# Side-chain replacements in a minibinder against a YhcH/YjgK/YiaL family protein

The target, a YhcH/YjgK/YiaL family protein: MILDLLSNAQLYYNQGPLFTKAFEYLSQTDFSKVEKGKYELDGQNLFAIVNEYDTVSPDNEQMESHKKYIDIQYIVAGAERIGHDFLKTQTPSQAYDNEKDFMLWGEKPSFFSVLQQGMFAVFFPHDLHMPNIKIDAPAYVKKVVIKVAVQ

The starting minibinder, 91 residues long: SRERIRREYERQLREIEEAQADSEEAFLEARAQHEEKVAENGEEAETDKPLREFLEDQTDRYERAESFYHQRQENLARQRRELDAAYRAAQ

Backbone model:
């Protein structure tokens, strides 16, 4: 897992050209002018999902993970908590869905991070994460999730 | 003693009831937000591929939360029945 400011994204360009392209897109785009939706950046190797939602209670949420894509989750506006754990010996609560590229984990997160405007997180396939969680009360968030194909 | 058994029963019962109420409140809020999202975007999504794919992803997220909510409520109800049975047996 990576957690940082977009202003420090150059530290992670060595992850590969798709990461560089992703961070350049995030840095160069005025997301106040981008509607919610799914946008191809490099075919199926790189695409962005622009989300708008109210944050939720963790009480009915499960952690998730992905095998085909790495997540870069960038906060445009608002703030949220993300629950975290590392994959160790846990068994999934829902087996991998190959069509939708996700699996679910029933354990509670071991810790939460707070992401604010200008912050991003990177979730690799072994990073269990529970995003979209409220800090206090439900609050508006605009977030970009970039899906980077695992090479 | 019987008083210690009764206090422990009441403590556990409270925990189950609080978990049920908290989970239900969270679910009703999530459902209301999802219904609003569908109402706001559903017609436009029929002809706007980026918006349609977005709404499909959001619906999948909601359906997983709904499924987990029902499973959690069933588990808490079962825990309550087991707790009540154990308490009756200790009388």

The site combines strands and loops. The target's strands contribute Lys38, Asn51, Glu64, Phe102 and Leu104, among others, while its loops supply Lys36, Lys100, Pro138 and the polar stretch from Asp59 to Gln62. The binder meets this surface mostly with helix 2, supported by helix 1.

All structures and binding effects here are computed, and experiments would be needed to confirm them. Each variant is made from, and compared with, the best design so far, called the template.

## Variant 1: N41V

What happens when Asn41, in binder helix 1, becomes valine?

Prediction: Predicted binding is essentially unchanged. Asn41 only grazes the target's Lys36, and the nonpolar valine has no lasting target contact, so there seems to be little to lose or gain. The starting design remains the template.

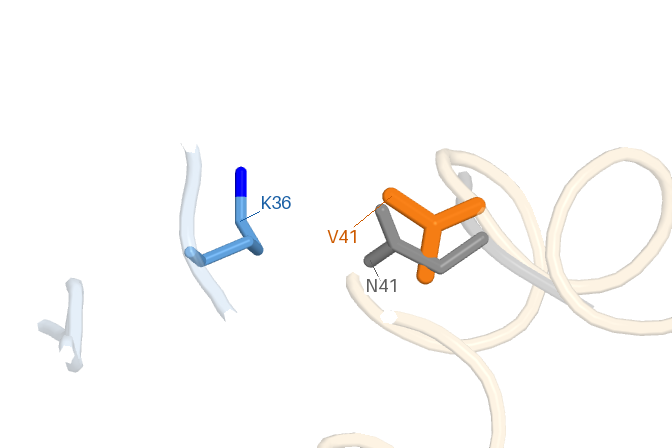
N41V, with the old side chain in gray, the new one in orange and the target's Lys36 in blue. Here and below, any dashes link polar atoms that lie close in one sampled model; the text goes by what most predictions agree on, which may be fewer bonds.

## Variant 2: A65S

How does serine compare with Ala65 in binder helix 2?

Prediction: The replacement is predicted to strengthen binding. Alanine merely brushes the target's Asn60 and Glu61, whereas serine hydrogen-bonds to the Asn60 backbone and to Glu61. A hydroxyl probably suits this polar loop because it adds bonding capacity with little bulk. A65S is carried forward.

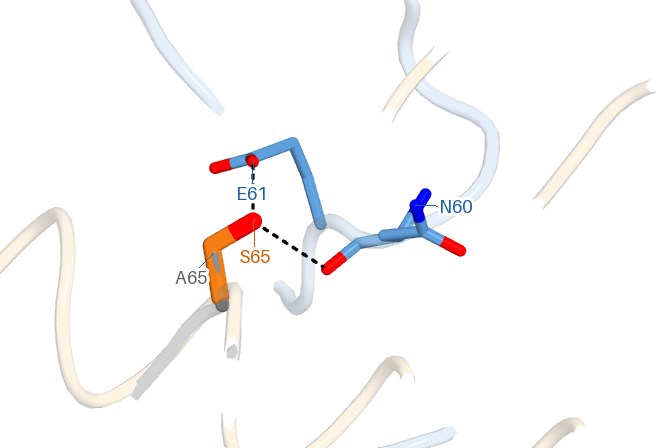
A65S beside the target's Asn60 and Glu61.

## Variant 3: Y69E

What follows from replacing Tyr69, one turn along binder helix 2, with glutamate?

Prediction: This variant is a poorer predicted binder. Tyrosine rests against the target's Asn60, but glutamate finds no stable partner, and the binder adopts a different pose. The broad ring may help seat the helix against the loop. The template keeps Tyr69.

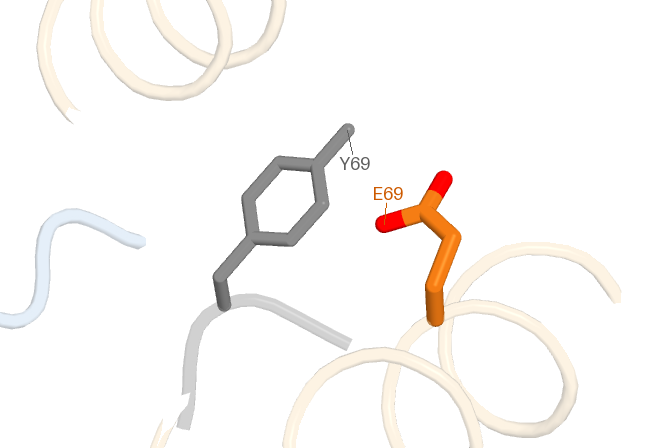
Y69E, with the old binder overlaid on the new pose and no target residue near enough to draw.

## Variant 4: L51F

Does it matter if Leu51 in binder helix 2 becomes phenylalanine?

Prediction: Predicted binding stays about the same. Both residues lie against the target's Lys36. Lysine has a hydrocarbon stem beneath its charged tip, which either nonpolar side chain can plausibly cover. Leu51 stays.

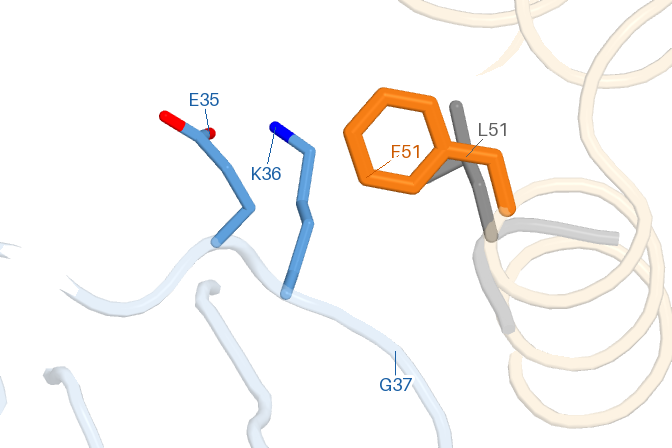
L51F with the target's Glu35, Lys36 and Gly37.

## Variant 5: F54A

What is the effect of alanine in place of Phe54 in binder helix 2?

Prediction: Predicted binding is greatly reduced. Phenylalanine packs against the target's Lys36 and Asn51; with alanine, the binder cannot be placed reliably on the target. A methyl group is probably too small to span this loop and strand as the ring does. The replacement is dropped.

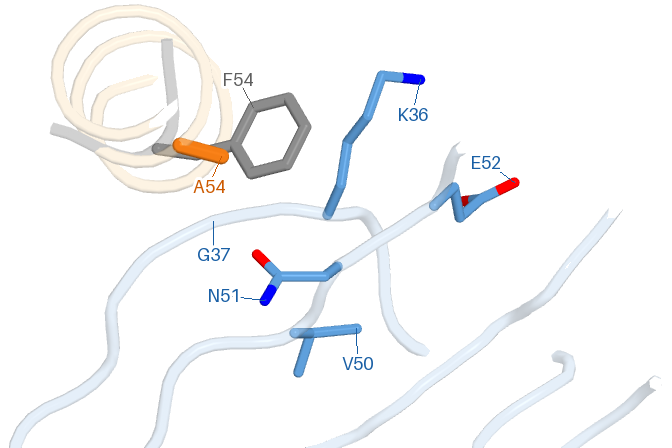
F54A overlaid on the template's pose, with the target's Lys36, Gly37 and Val50 to Glu52.

## Variant 6: R72W

How does the design fare with tryptophan replacing Arg72 in binder helix 2?

Prediction: The calculation strongly disfavors it. Arg72, which hydrogen-bonds to the target's Asp59 backbone in the starting design, sits near the target's similarly charged Lys108 in this template. Tryptophan instead contacts the target's Leu3, Phe111 and Ser113 in a different pose. The large ring may favor a nonpolar patch outside the original site at the expense of the wider interface. Arg72 is retained.

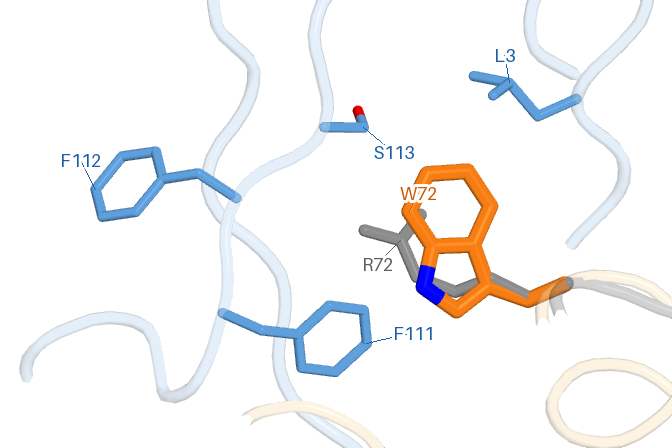
R72W, with the old binder overlaid on the new pose, beside the target's Leu3, Phe111, Phe112 and Ser113.

## Variant 7: E29D

What does shortening Glu29 to aspartate do in binder helix 1?

Prediction: It is predicted to weaken binding sharply. Glutamate leans on the target's Pro138, while aspartate keeps the charge but has no steady contact. The pose shifts, and binder Arg72 leaves the vicinity of the target's Lys108. These contact changes do not readily explain so large an effect. The template keeps Glu29.

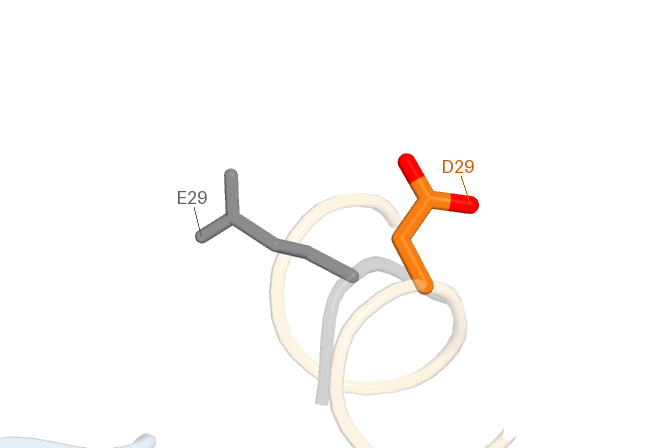
E29D, with the old binder overlaid on the new pose and no target residue within drawing distance.

## Variant 8: S65Q

What if Ser65 in binder helix 2 becomes glutamine?

Prediction: Predicted binding is reduced. Glutamine preserves the hydrogen bond to the target's Glu61 but loses the one to the Asn60 backbone, suggesting that the shorter serine fits this loop better.

Elsewhere, binder Gln33 bonds to the target's Asp54 backbone, binder Phe54 reaches target Ile49, and binder Asp57 forms a salt bridge with target Lys38. Binder Glu29 and Arg72 move away from target Pro138 and Lys108, respectively. New contacts need not add up to a better design, and Ser65 stays.

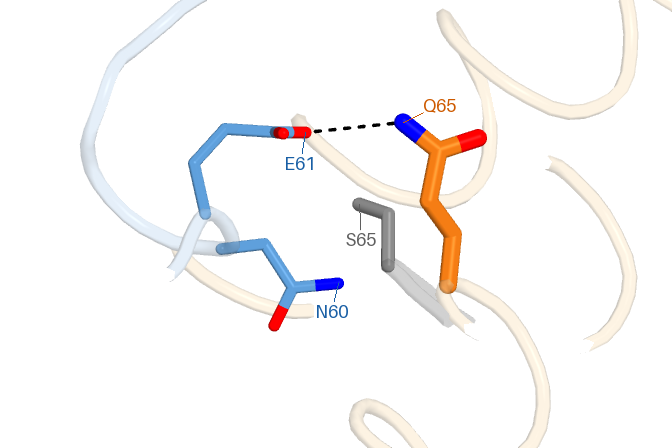
S65Q beside the target's Asn60 and Glu61.

## Variant 9: F54W

What is the effect of tryptophan in place of Phe54 in binder helix 2?

Prediction: Predicted binding is improved. Tryptophan maintains the packing on the target's Lys36 and Asn51, extends it to Gly37 and adds a hydrogen bond to Asn51. Its larger ring carries an NH donor, which likely suits this partly polar surface. Binder Asp57 also gains a salt bridge with target Lys38, and binder Arg72 is no longer close to target Lys108; both changes may contribute. F54W joins A65S in the template.

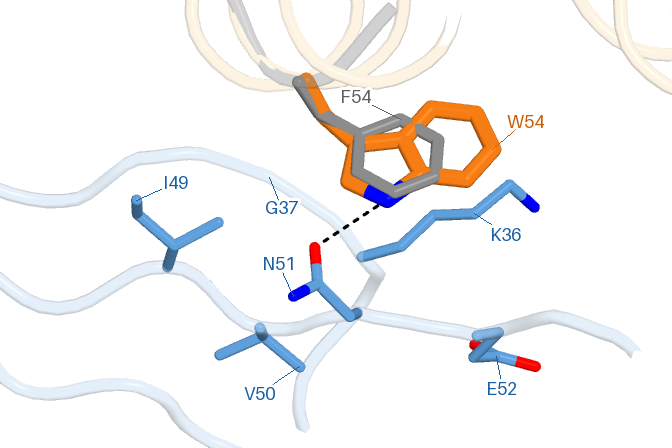
F54W with the target's Lys36, Gly37 and Ile49 to Glu52.

## Variant 10: F68G

How does glycine compare with Phe68 in binder helix 2?

Prediction: The variant is a much poorer predicted binder. The phenyl ring lies across the target's Asn60, Glu61 and Gln62, and without it no dependable pose emerges. Glycine removes that packing surface and also tends to destabilize helices, so either effect could be responsible. Phe68 is kept.

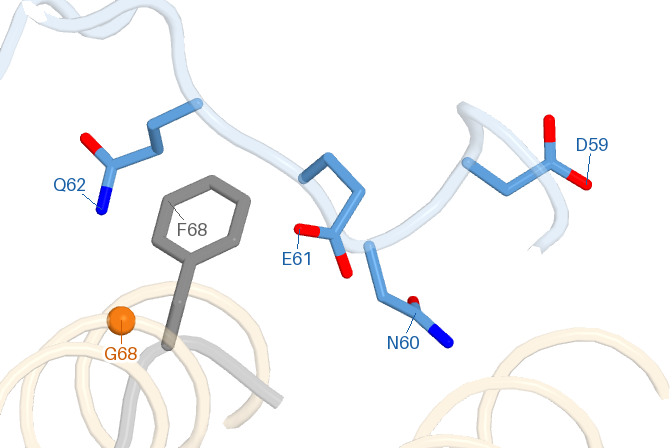
F68G beside the target's loop from Asp59 to Gln62.

## Variant 11: P50V

What happens when valine replaces Pro50 in binder helix 2?

Prediction: Predicted binding is severely reduced. Pro50 makes a backbone-to-backbone hydrogen bond with the target's Lys38 and rests on Tyr39. With valine, the binder's placement becomes uncertain. Valine could in principle make the same backbone bond, so proline's contribution may lie in its shape and rigidity. The template keeps Pro50.

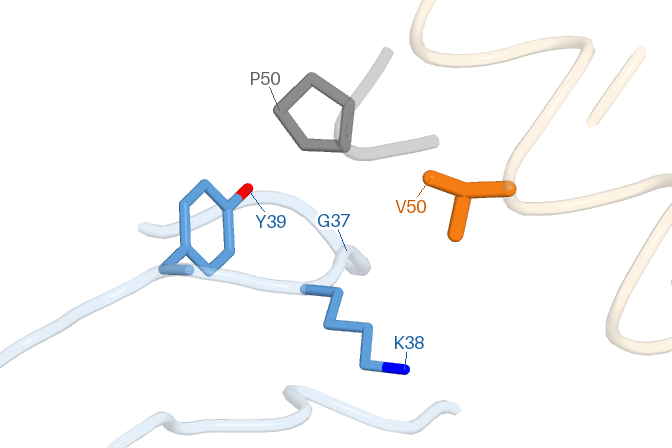
P50V overlaid on the template's pose, with the target's Gly37, Lys38 and Tyr39.

## Variant 12: Q33G

Does it matter if Gln33 in binder helix 1 becomes glycine?

Prediction: The calculation shows no clear preference. Glutamine's packing on the target's Asp54 disappears, as do the contact of binder Glu29 with target Pro138 and the hydrogen bond from binder Gln58 to target Asn51. These interactions appear dispensable here. The replacement is not carried forward.

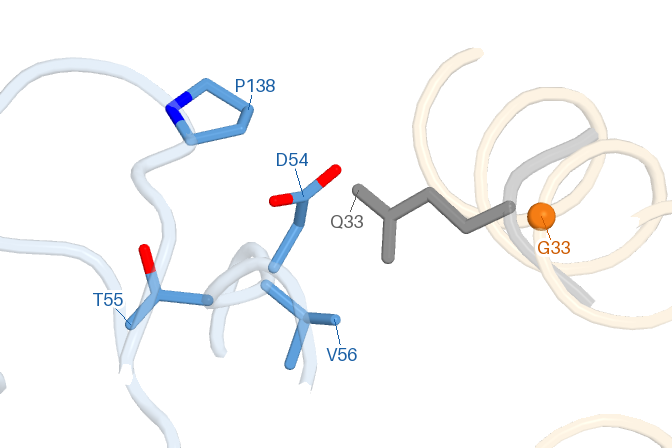
Q33G with the target's Asp54, Thr55, Val56 and Pro138.

## Variant 13: E29P

How does the design fare with proline replacing Glu29 in binder helix 1?

Prediction: Predicted binding is roughly unchanged. Proline gives up the contact with the target's Pro138, while binder Gln33 gains a hydrogen bond to the target's Asp54 backbone. Since E29D and E29P both lose the Pro138 contact, that loss alone is unlikely to explain the aspartate result, although their templates differ. Glu29 stays.

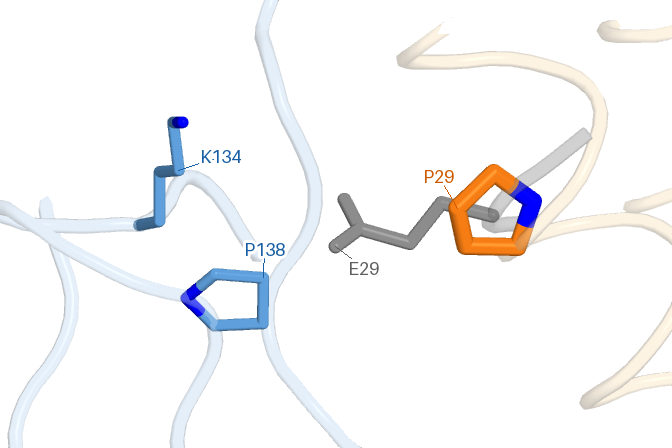
E29P near the target's Lys134 and Pro138.

## Variant 14: E53A

What follows from trimming Glu53 in binder helix 2 to alanine?

Prediction: There is little change in predicted binding. Both residues touch the target's Lys38, suggesting that this contact does not need a negative charge. Binder Asp57 loses its salt bridge to that lysine, and binder Gln58 its hydrogen bond to target Asn51, without evident cost. The template is left as it is.

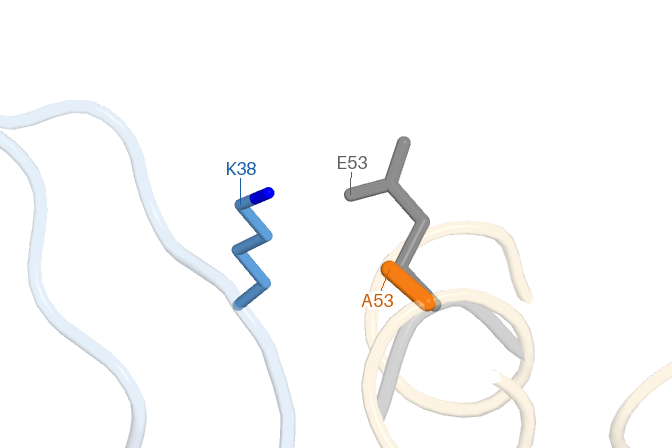
E53A beside the target's Lys38.

## Variant 15: R61N

What if Arg61 in binder helix 2 becomes asparagine?

Prediction: The variant is a comparable predicted binder. Arginine forms a salt bridge with the target's Glu64, whereas the shorter, neutral asparagine has no consistent partner. Binder Glu29 also loses touch with target Pro138. The bridge may be worth little overall, since pairing charges means partly withdrawing them from water. Arg61 remains.

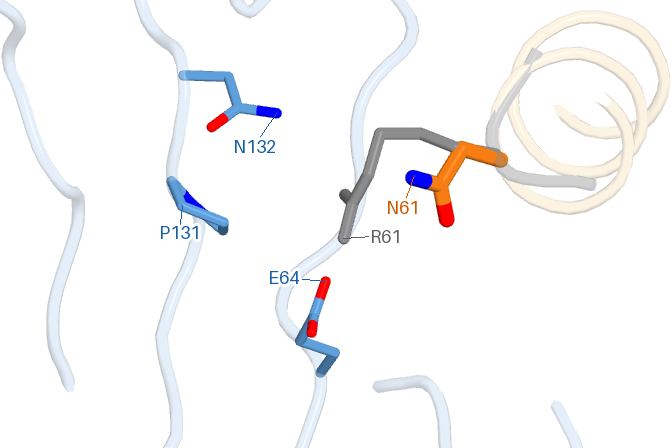
R61N with the target's Glu64, Pro131 and Asn132.

## Variant 16: A30R

How does arginine compare with Ala30 in binder helix 1?

Prediction: It is heavily disfavored by the calculation. Alanine has no steady target contact, yet the arginine variant lacks a trustworthy pose. The contacts offer no explanation, though a long, charged side chain might crowd the interface or disturb the binder's own packing. Ala30 is retained.

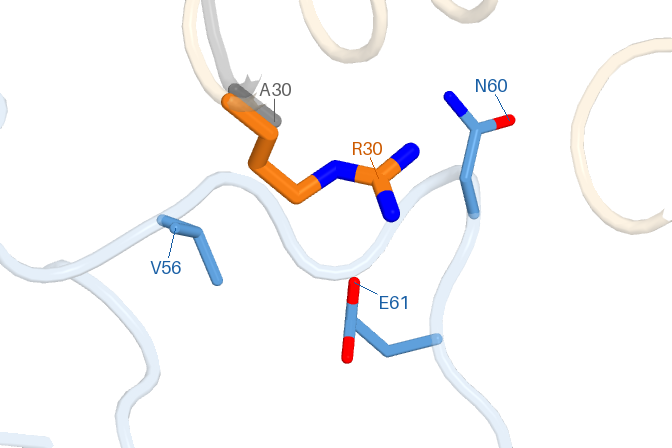
A30R overlaid on the template's pose, with the target's Val56, Asn60 and Glu61.

## Variant 17: N41V

What does replacing Asn41 with valine do in binder helix 1, now that the template carries A65S+F54W?

Prediction: The variant is a better predicted binder. In this template, Asn41 hydrogen-bonds to the target's Lys36. Valine only skims that lysine, which now forms a salt bridge with binder Glu40. Binder Gln33 gains a hydrogen bond to the target's Asp54 backbone, and binder Glu29 loses contact with target Pro138.

Valine may act indirectly, freeing Lys36 for a charged partner. The same replacement is neutral in the starting design, so its predicted effect depends on the surrounding sequence. N41V is carried forward.

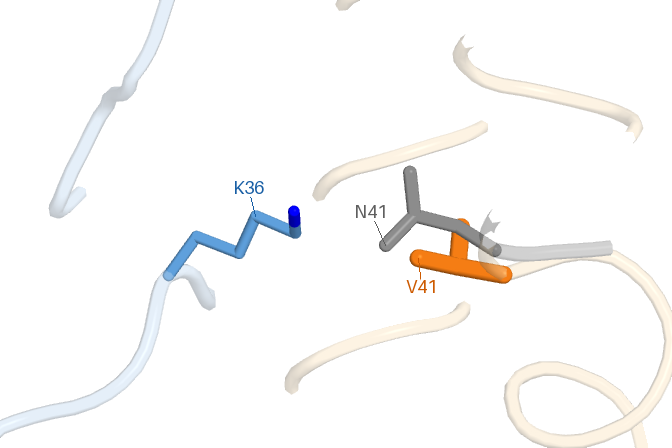
N41V beside the target's Lys36.

## The resulting design: N41V+F54W+A65S

The best design overall, a far better predicted binder than the start, has this sequence: SRERIRREYERQLREIEEAQADSEEAFLEARAQHEEKVAEVGEEAETDKPLREWLEDQTDRYERSESFYHQRQENLARQRRELDAAYRAAQ

Its interface is modelled with confidence.

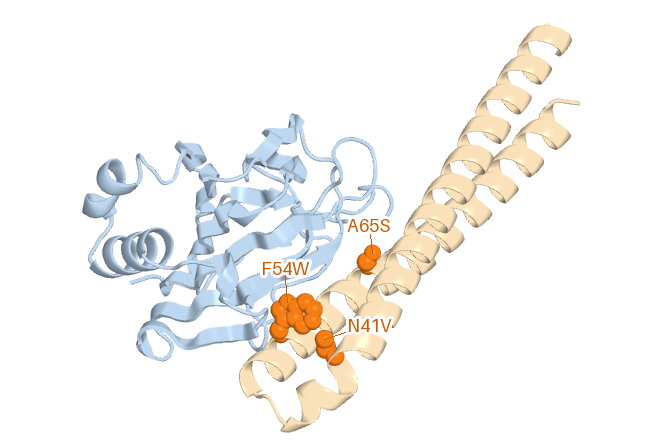
The whole complex, with the target in pale blue, the binder in pale orange and the side chains changed by N41V+F54W+A65S as orange spheres.

## What this target wants from a binder

The predictions favor a helix 2 that holds two regions of the target. Around the target's Lys36 to Tyr39 and Asn51, they favor proline at binder position 50 and a large aromatic residue at 54, preferably tryptophan, which both packs and hydrogen-bonds. With Trp54 and Ser65 present, they also prefer valine to asparagine at position 41 of helix 1.

Along the target's Asn60 to Gln62 loop, they favor a small hydrogen-bonding side chain at binder position 65, with serine ahead of alanine and glutamine, together with the rings of Phe68 and Tyr69.

Binder positions 33, 51, 53 and 61 each tolerate the one replacement tried. The calculations argue against removing the rings at 54, 68 or 69, exchanging Pro50 for valine, or introducing arginine at 30, tryptophan at 72 or aspartate at 29, even though proline at 29 is tolerated.